User: A tryptophan on a target helix stands out at this site, amid greasy side chains and scattered arginines. The target is a STAS/SEC14 domain-containing protein from Nitrospina.

Target sequence: MIAVEKLGENRVSLTLPEKIEASDFPAAAPEVDGLIERYGHIRLLLNLASLRRWDGWQALKEHISFVRAHHQHIQRIAVVVGPLWQRIAVRVMRVILHARVRVFEVTELEAARAWLQGDGGK

Starting minibinder: SRKDMRALFKLVLLIPFLAVVGSLVNLLEVIARGGSPEEIREARENFRQIVRASIEIAIEVAEELAEVEEEEEGEEEEEEEE

The two are predicted to dock like this:
């Protein structure tokens, strides 16, 4: 299950489970949709540190659908990674990462929260 | 704009990339720790499903990007200008 934690105003934290199931993103969507409706856009802390895998094809498809539906309403994404494979994968993909995306290690969680709250506001 | 659409498609492709890498790492870990034949089979089958879905997603995204670029090319056509 995805743990949703409101960080204040338009900021929200999503903590992904070790195994993403097909119901996880649909279950998280209403709370995220409510913040987008209220504020127009949001800032997201995406904690991947515990994530290992997706439970089959449908879980991956639902994750993609969530991203397609919400991406244009996200001002900033702080991605928190833990295991070595995640840190490597993100470095491989950094050439395509948007300027609105910043990566933090799990030991830098407070810095990630501060960045989402910080100056720039935008 | 075209740059925003490209960024979206690349961001969408990040997810299946992580899924393929993560499911491969999971399979290798199950094998390395001496997982049961059932655990190895389940991890291998999940990896196969993720790879197949990721290829389908990548093809769909590539087709969408090509269509966007064709429309922009037909209208914008880079002026060799001057």
């Amino acid at each position: 299950m995805i743990a949703v934690e409101k960080l204040g105003e338009n900021r929200v934290s999503l903590t992904l489970p070790e195994k993403i199931e097909a119901s996880d993103f649909p279950a998280a969507a209403p709370e995220v949709d409510g913040l987008i409706e209220r504020y127009g856009h949001i800032r997201l802390l995406l904690n991947l540190a515990s994530l290992r895998r997706w439970d089959g094809w449908q879980a991956l498809k639902e994750h993609i659908s969530f991203v397609r539906a919400h991406h244009q309403h996200i001002q900033r994404i702080a991605v928190v990674v833990g295991p070595l494979w995640q840190r490597i994968a993100v470095r491989v993909m950094r050439v395509i990462l948007h300027a609105r995306v910043r990566v933090f290690e799990v030991t830098e969680l407070e810095a990630a929260r501060a960045w989402l709250q910080g100056d720039g506001g935008k | 704009s075209r740059k925003d659409m490209r960024a979206l498609f690349k961001l969408v492709l990040l997810i299946p990339f992580l899924a393929v890498v993560g499911s491969l790492v999971n399979l290798l870990e199950v094998i390395a720790r001496g997982g049961s034949p059932e655990e190895i089979r389940e991890a291998r089958e999940n990896f196969r499903q993720i790879v197949r879905a990721s290829i389908e997603i990548a093809i769909e995204v590539a087709e969408e990007l090509a269509e966007v670029e064709e429309e922009e090319e037909g209208e914008e056509e880079e002026e060799e200008e001057e």

How do they meet?

Reply: That tryptophan, Trp57, lies against the binder's second helix, while the first runs past target Ile64, Met93 and Trp85. All structures and binding effects here are computed and would need experimental confirmation.

User: Mutated residues are always the binder's. What about Leu8→Met and Val12→Ser? The originals touch target His71 and Ile64, respectively.

Reply: Predicted binding is reduced. Met8 keeps that contact, but Ser12 only grazes target Ile64, Val67 and Arg68, probably covering this greasy patch poorly. Binder Asp4 gains a salt bridge to target Arg100, but the starting sequence remains the working design.

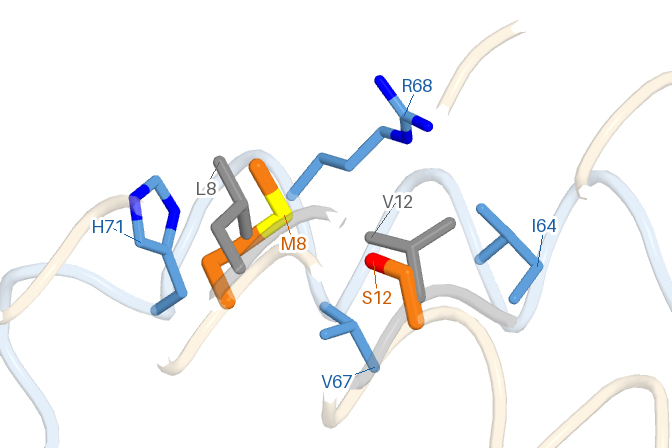
Val12→Ser and Leu8→Met by target Ile64, Val67, Arg68 and His71, with old side chains gray, new ones orange and target residues blue. Each close-up shows one of several predicted models, with close polar atoms joined by dashes; the description keeps to bonds found in a majority of the models.

User: And Ala7→Ile with Glu64→Leu? Ala7 brushes target His98, and Glu64 forms a salt bridge with target Arg68.

Reply: Computed binding goes down sharply, and no reliable complex emerges. Leucine cannot pair with arginine's charge, though either mutation could be responsible.

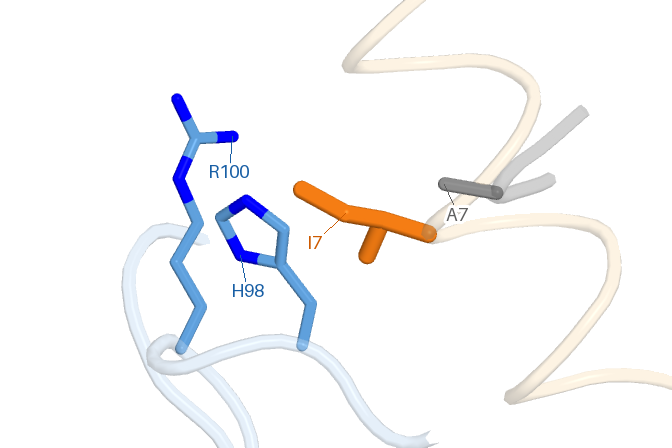
Ala7→Ile near target His98 and Arg100.

User: Take Val12→Asn and Gln49→His. Val12 meets target Ile64; Gln49 touches target Gly56 and hydrogen-bonds to the Trp57 backbone.

Reply: Predicted binding is greatly reduced, leaving the binder's placement uncertain. Polar asparagine may suit Ile64 poorly, and histidine may miss the backbone bond.

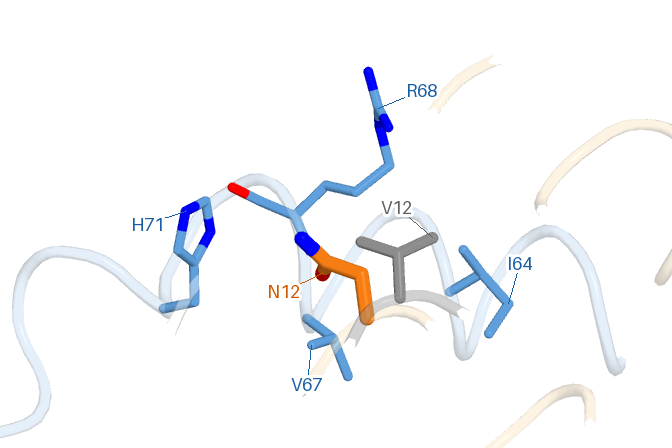
Val12→Asn near target Ile64, Val67, Arg68 and His71.

User: Leu14 rests on target Met93, and Glu29 pairs with target Arg52. What do Leu14→Ile and Glu29→Ile do?

Reply: Computed binding goes down. Ile14 reaches both Met93 and Leu97 on the target, but Ile29 has no lasting partner, so the lost salt bridge may be the cost.

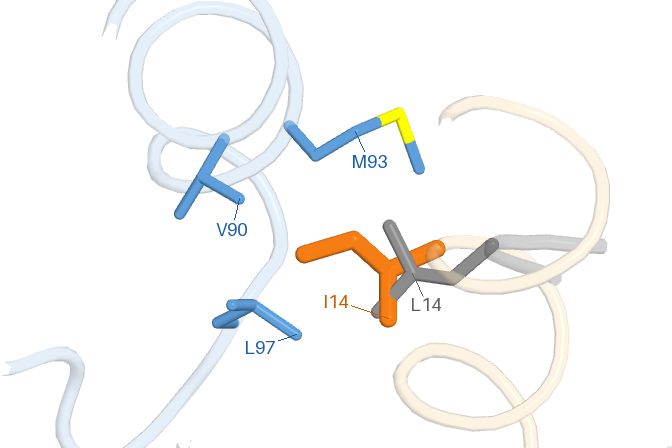
Leu14→Ile beside target Val90, Met93 and Leu97.

User: What about Glu29→Ala, at that same bridge, with Ile57→Val, where isoleucine touches target Leu60 and Ile64?

Reply: Predicted binding is reduced. The bridge disappears and the shorter valine reaches only Ile64. Binder Glu56 gains target Trp57, but Val12, Ala19 and Asn46 lose contacts, suggesting a looser fit.

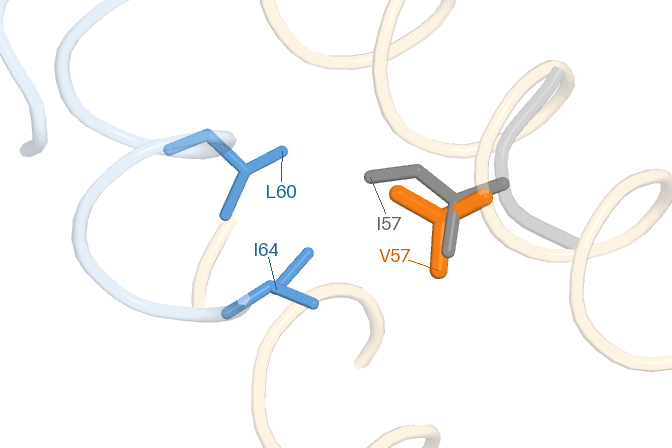
Ile57→Val beside target Leu60 and Ile64.

User: How do Leu13→Val and Ile50→Tyr fare? Leu13 skims target Met93, while Ile50 sits against target Gly56 and Leu60.

Reply: Computed binding goes down steeply, with no dependable arrangement. Tyrosine may be too large for a spot so near the target's backbone.

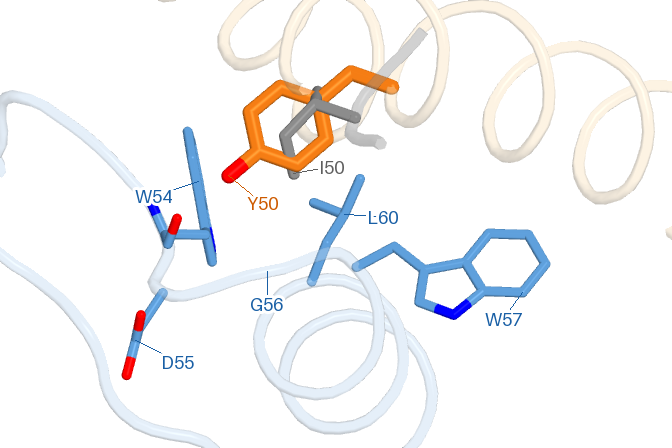
Ile50→Tyr near target Trp54, Gly56, Trp57 and Leu60.

User: Consider Phe17→Gly and Ser54→Ala. Phe17 covers target Ala89, Val92 and Met93; Ser54 grazes target Leu60.

Reply: Predicted binding is reduced. Ala54 still grazes Leu60, while Gly17 hardly reaches Met93. Removing the ring likely leaves that hydrophobic patch bare, and glycine can also weaken a helix.

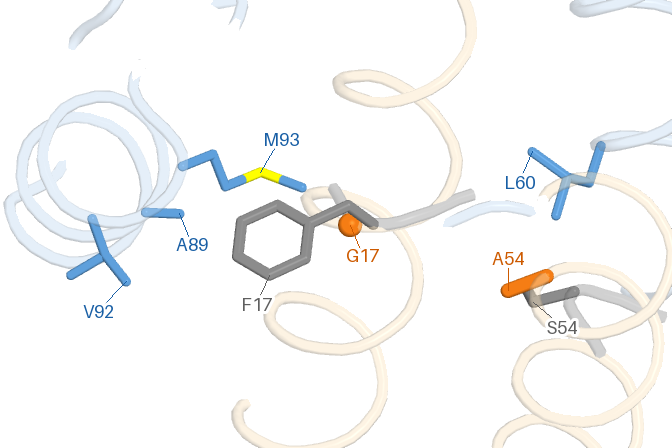
Phe17→Gly and Ser54→Ala by target Leu60, Ala89, Val92 and Met93.

User: And Ala7→Arg with Gly22→Val? Ala7 lightly touches target His98, and Gly22 target Arg52 and Trp85.

Reply: Computed binding goes far down, and the model finds no convincing placement. Valine might crowd a close approach, or arginine might repel nearby target Arg100.

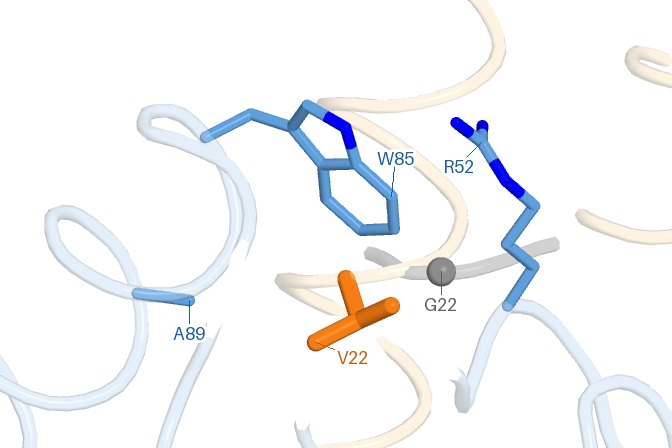
Gly22→Val near target Arg52, Trp85 and Ala89.

User: What of Ala7→Lys, again by target His98, with Ile15→Tyr? Ile15 nestles against target His63, Ile64 and Val67.

Reply: Predicted binding is heavily reduced, without a trustworthy structure. Tyrosine could overfill isoleucine's space, although the lysine may also contribute.

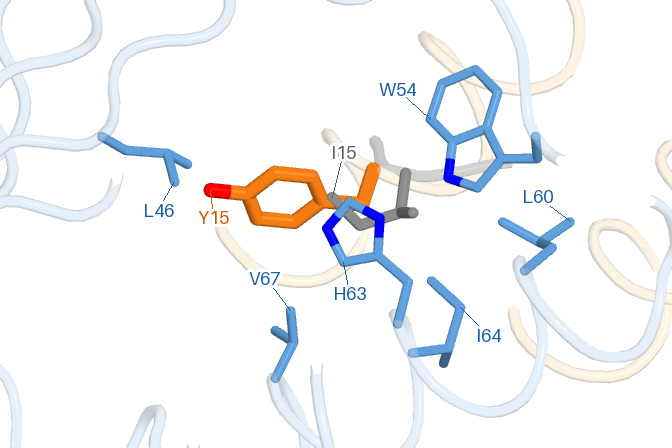
Ile15→Tyr near target Trp54, Leu60, His63, Ile64 and Val67.

User: Suppose Phe17→Glu accompanies Glu64→Met. The originals meet the target's Met93 patch and Arg68, respectively.

Reply: Computed binding goes down markedly, and the complex is unresolved. A charge facing greasy residues and a missing salt bridge are both plausible penalties.

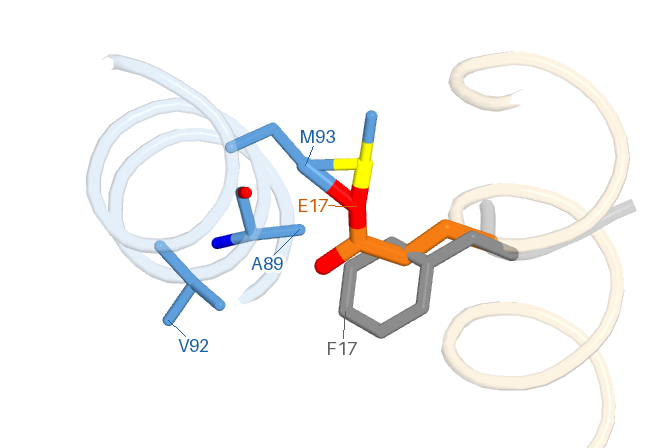
Phe17→Glu near target Ala89, Val92 and Met93.

User: Ala53 lies on target Trp57. What happens with Ala53→Ile plus Glu64→Arg, at the bridge to target Arg68?

Reply: Predicted binding is greatly reduced, with no credible fit. Isoleucine may crowd the tryptophan, and the new arginine would face a like charge.

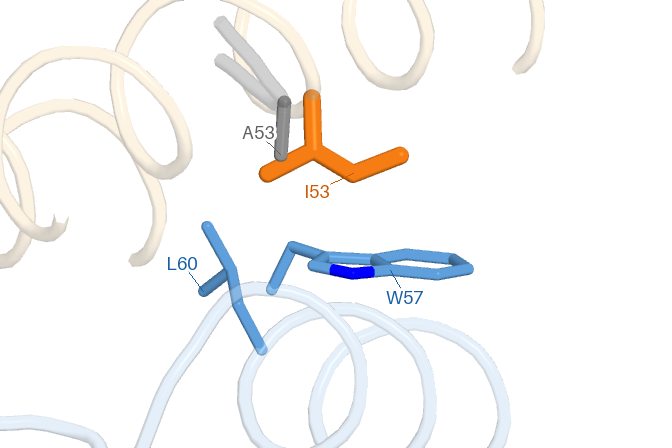
Ala53→Ile near target Trp57 and Leu60.

User: How about Leu8→Phe with Phe17→Gly? Leu8 touches target His71, and Phe17 the patch around target Met93.

Reply: Predicted binding is essentially unchanged, so the working design stays. Phe8 spreads across target Val67, Arg68 and His71, while Gly17 scarcely meets Met93. One ring's added coverage plausibly offsets the other's removal.

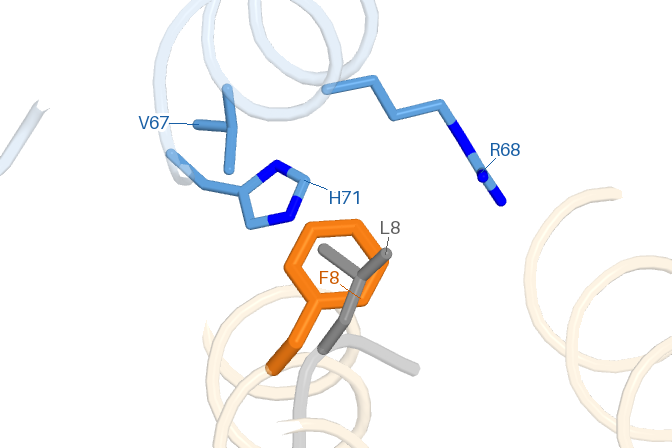
Leu8→Phe beside target Val67, Arg68 and His71.

User: And Leu8→Phe, by target His71, with Asn26→Asp, where asparagine just brushes target Arg53?

Reply: Computed binding goes up, and this becomes the working design. Phe8 makes the same broad contact, now with Phe17 intact, and Asp26 lies against Arg53 in a salt bridge. Both wider packing and charge pairing may help.

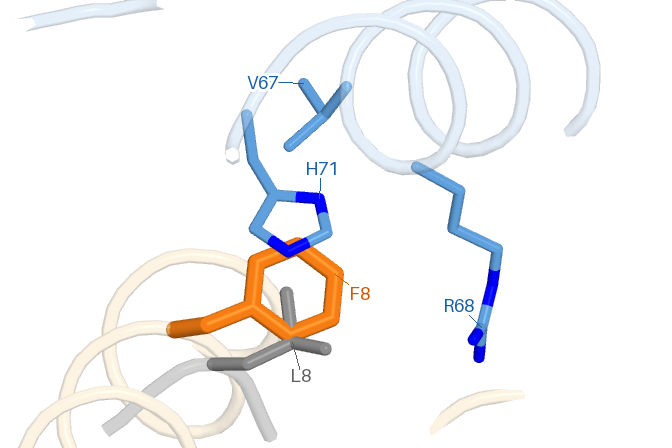
Leu8→Phe against target Val67, Arg68 and His71.

User: From there, what do Leu14→Phe and Val21→Ile do? Leu14 contacts target Met93, and Val21 target Trp85.

Reply: Predicted binding is improved, and both mutations join the working design. Phe14 spans target Val90 and Met93, and Ile21 stays on Trp85. The larger side chains probably bury more hydrophobic surface, although binder Asp26 loses its packing against target Arg53.

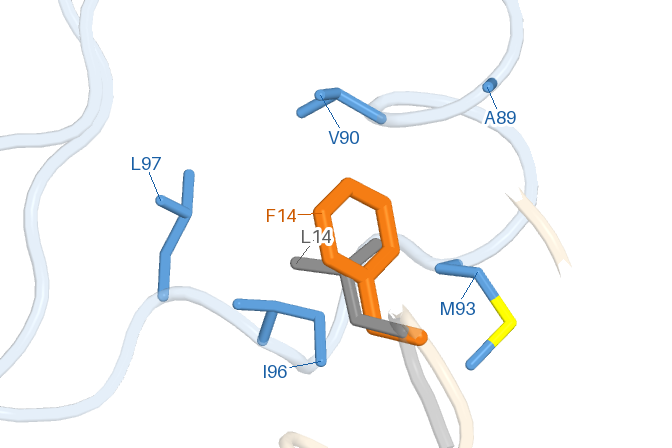
Leu14→Phe among target Ala89, Val90, Met93, Ile96 and Leu97.

User: Take Ile15→Arg and Glu64→Ala. Ile15 sits by target His63 and Ile64, and Glu64 pairs with target Arg68.

Reply: Computed binding goes down sharply, and the binder cannot be placed reliably. Burying a charge could be costly, as could losing the salt bridge.

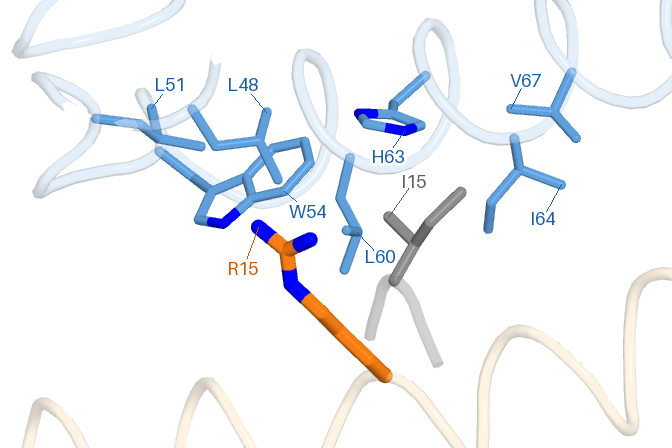
Ile15→Arg near target Trp54, Leu60, His63, Ile64 and Val67.

User: What about Pro16→Ser and Glu78→Asp? Pro16 skims target Leu60 and Ile64, while Glu78 has no regular partner.

Reply: Predicted binding is improved, so the working design takes both. Neither new residue holds a contact, so any explanation is indirect. Binder Phe8, Leu11 and Leu13 gain target Ile64, His71 and Ile96, respectively, while binder Leu18 leaves target Trp85. Removing proline may let the first helix settle differently.

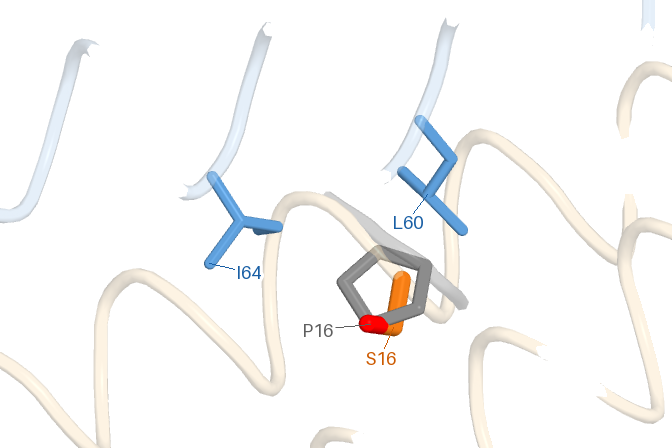
Pro16→Ser near target Leu60 and Ile64.

User: And Ala19→Tyr with Glu56→Tyr? Ala19 touches target Trp54 and Leu60, and Glu56 rests on target Trp57.

Reply: Computed binding goes down substantially. Tyr19 keeps alanine's partners, adds target Ala59 and His63, and hydrogen-bonds to the histidine. However, Tyr56 loses Trp57, binder Leu11 leaves target His71, and binder Asp26 loses a bridge to target Arg52. A repulsion between binder Arg33 and that arginine also disappears. The bulk at position 19 may displace the helix.

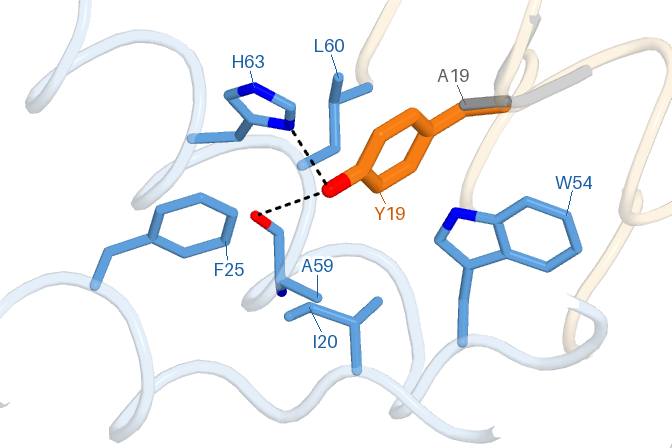
Ala19→Tyr among target Trp54, Ala59, Leu60 and His63.

User: How do Ile15→His and Glu42→Gly fare? Ile15 meets target His63 and Ile64; Glu42 grazes target Arg53.

Reply: Predicted binding is reduced. His15 keeps both partners, Gly42 has none, and binder Leu18 regains target Trp85 as Leu13 loses target Ile96. Histidine may be too polar here, or glycine may loosen the second helix.

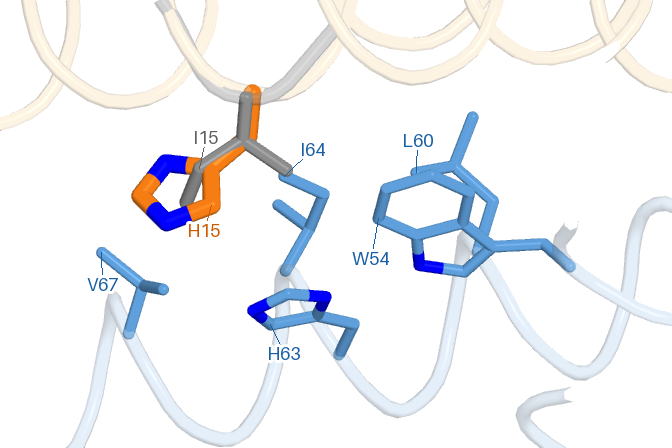
Ile15→His beside target Trp54, Leu60, His63, Ile64 and Val67.

User: Which design comes out best overall?

Reply: The one carrying Leu8→Phe, Leu14→Phe, Pro16→Ser, Val21→Ile, Asn26→Asp and Glu78→Asp. Its predicted binding is greatly improved over the start, and its interface is modelled with confidence.

Final sequence: SRKDMRAFFKLVLFISFLAVIGSLVDLLEVIARGGSPEEIREARENFRQIVRASIEIAIEVAEELAEVEEEEEGEEEDEEEE

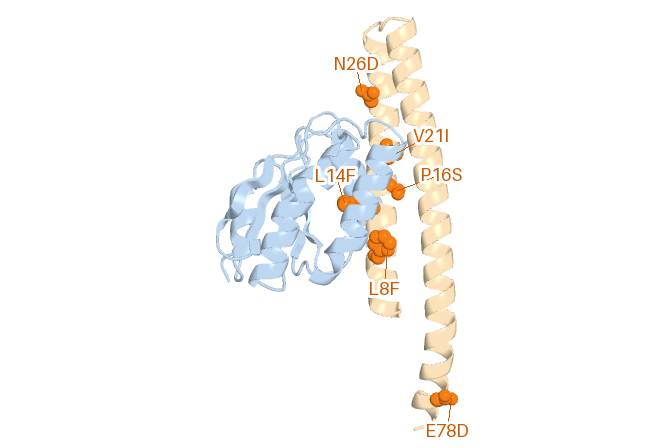
The whole final complex, with the target pale blue, the binder pale orange and side chains that differ from the start as orange spheres.

User: What does this target want from a binder?

Reply: The predictions favor a hydrophobic first helix. Phenylalanine suits binder position 8, against target Val67, Arg68 and His71, and positions 14 and 17, around target Met93. Aliphatic side chains fit at 12 and 15, by target Ile64, and at 21 and 25, on target Trp85.

On the second helix, they favor keeping Ile50 and Ile57 against target Leu60, and Asn46 and Gln49 for hydrogen bonds to the target's backbone. Acids at binder positions 26 and 64 complement the target's arginines, and Glu29 seems worth retaining.

They disfavor polar replacements at 12, 15 and 17, proline at 16, and extra bulk at 7, 19, 22, 50 and 53. Since mutations come in pairs, each of these single-position preferences is an inference.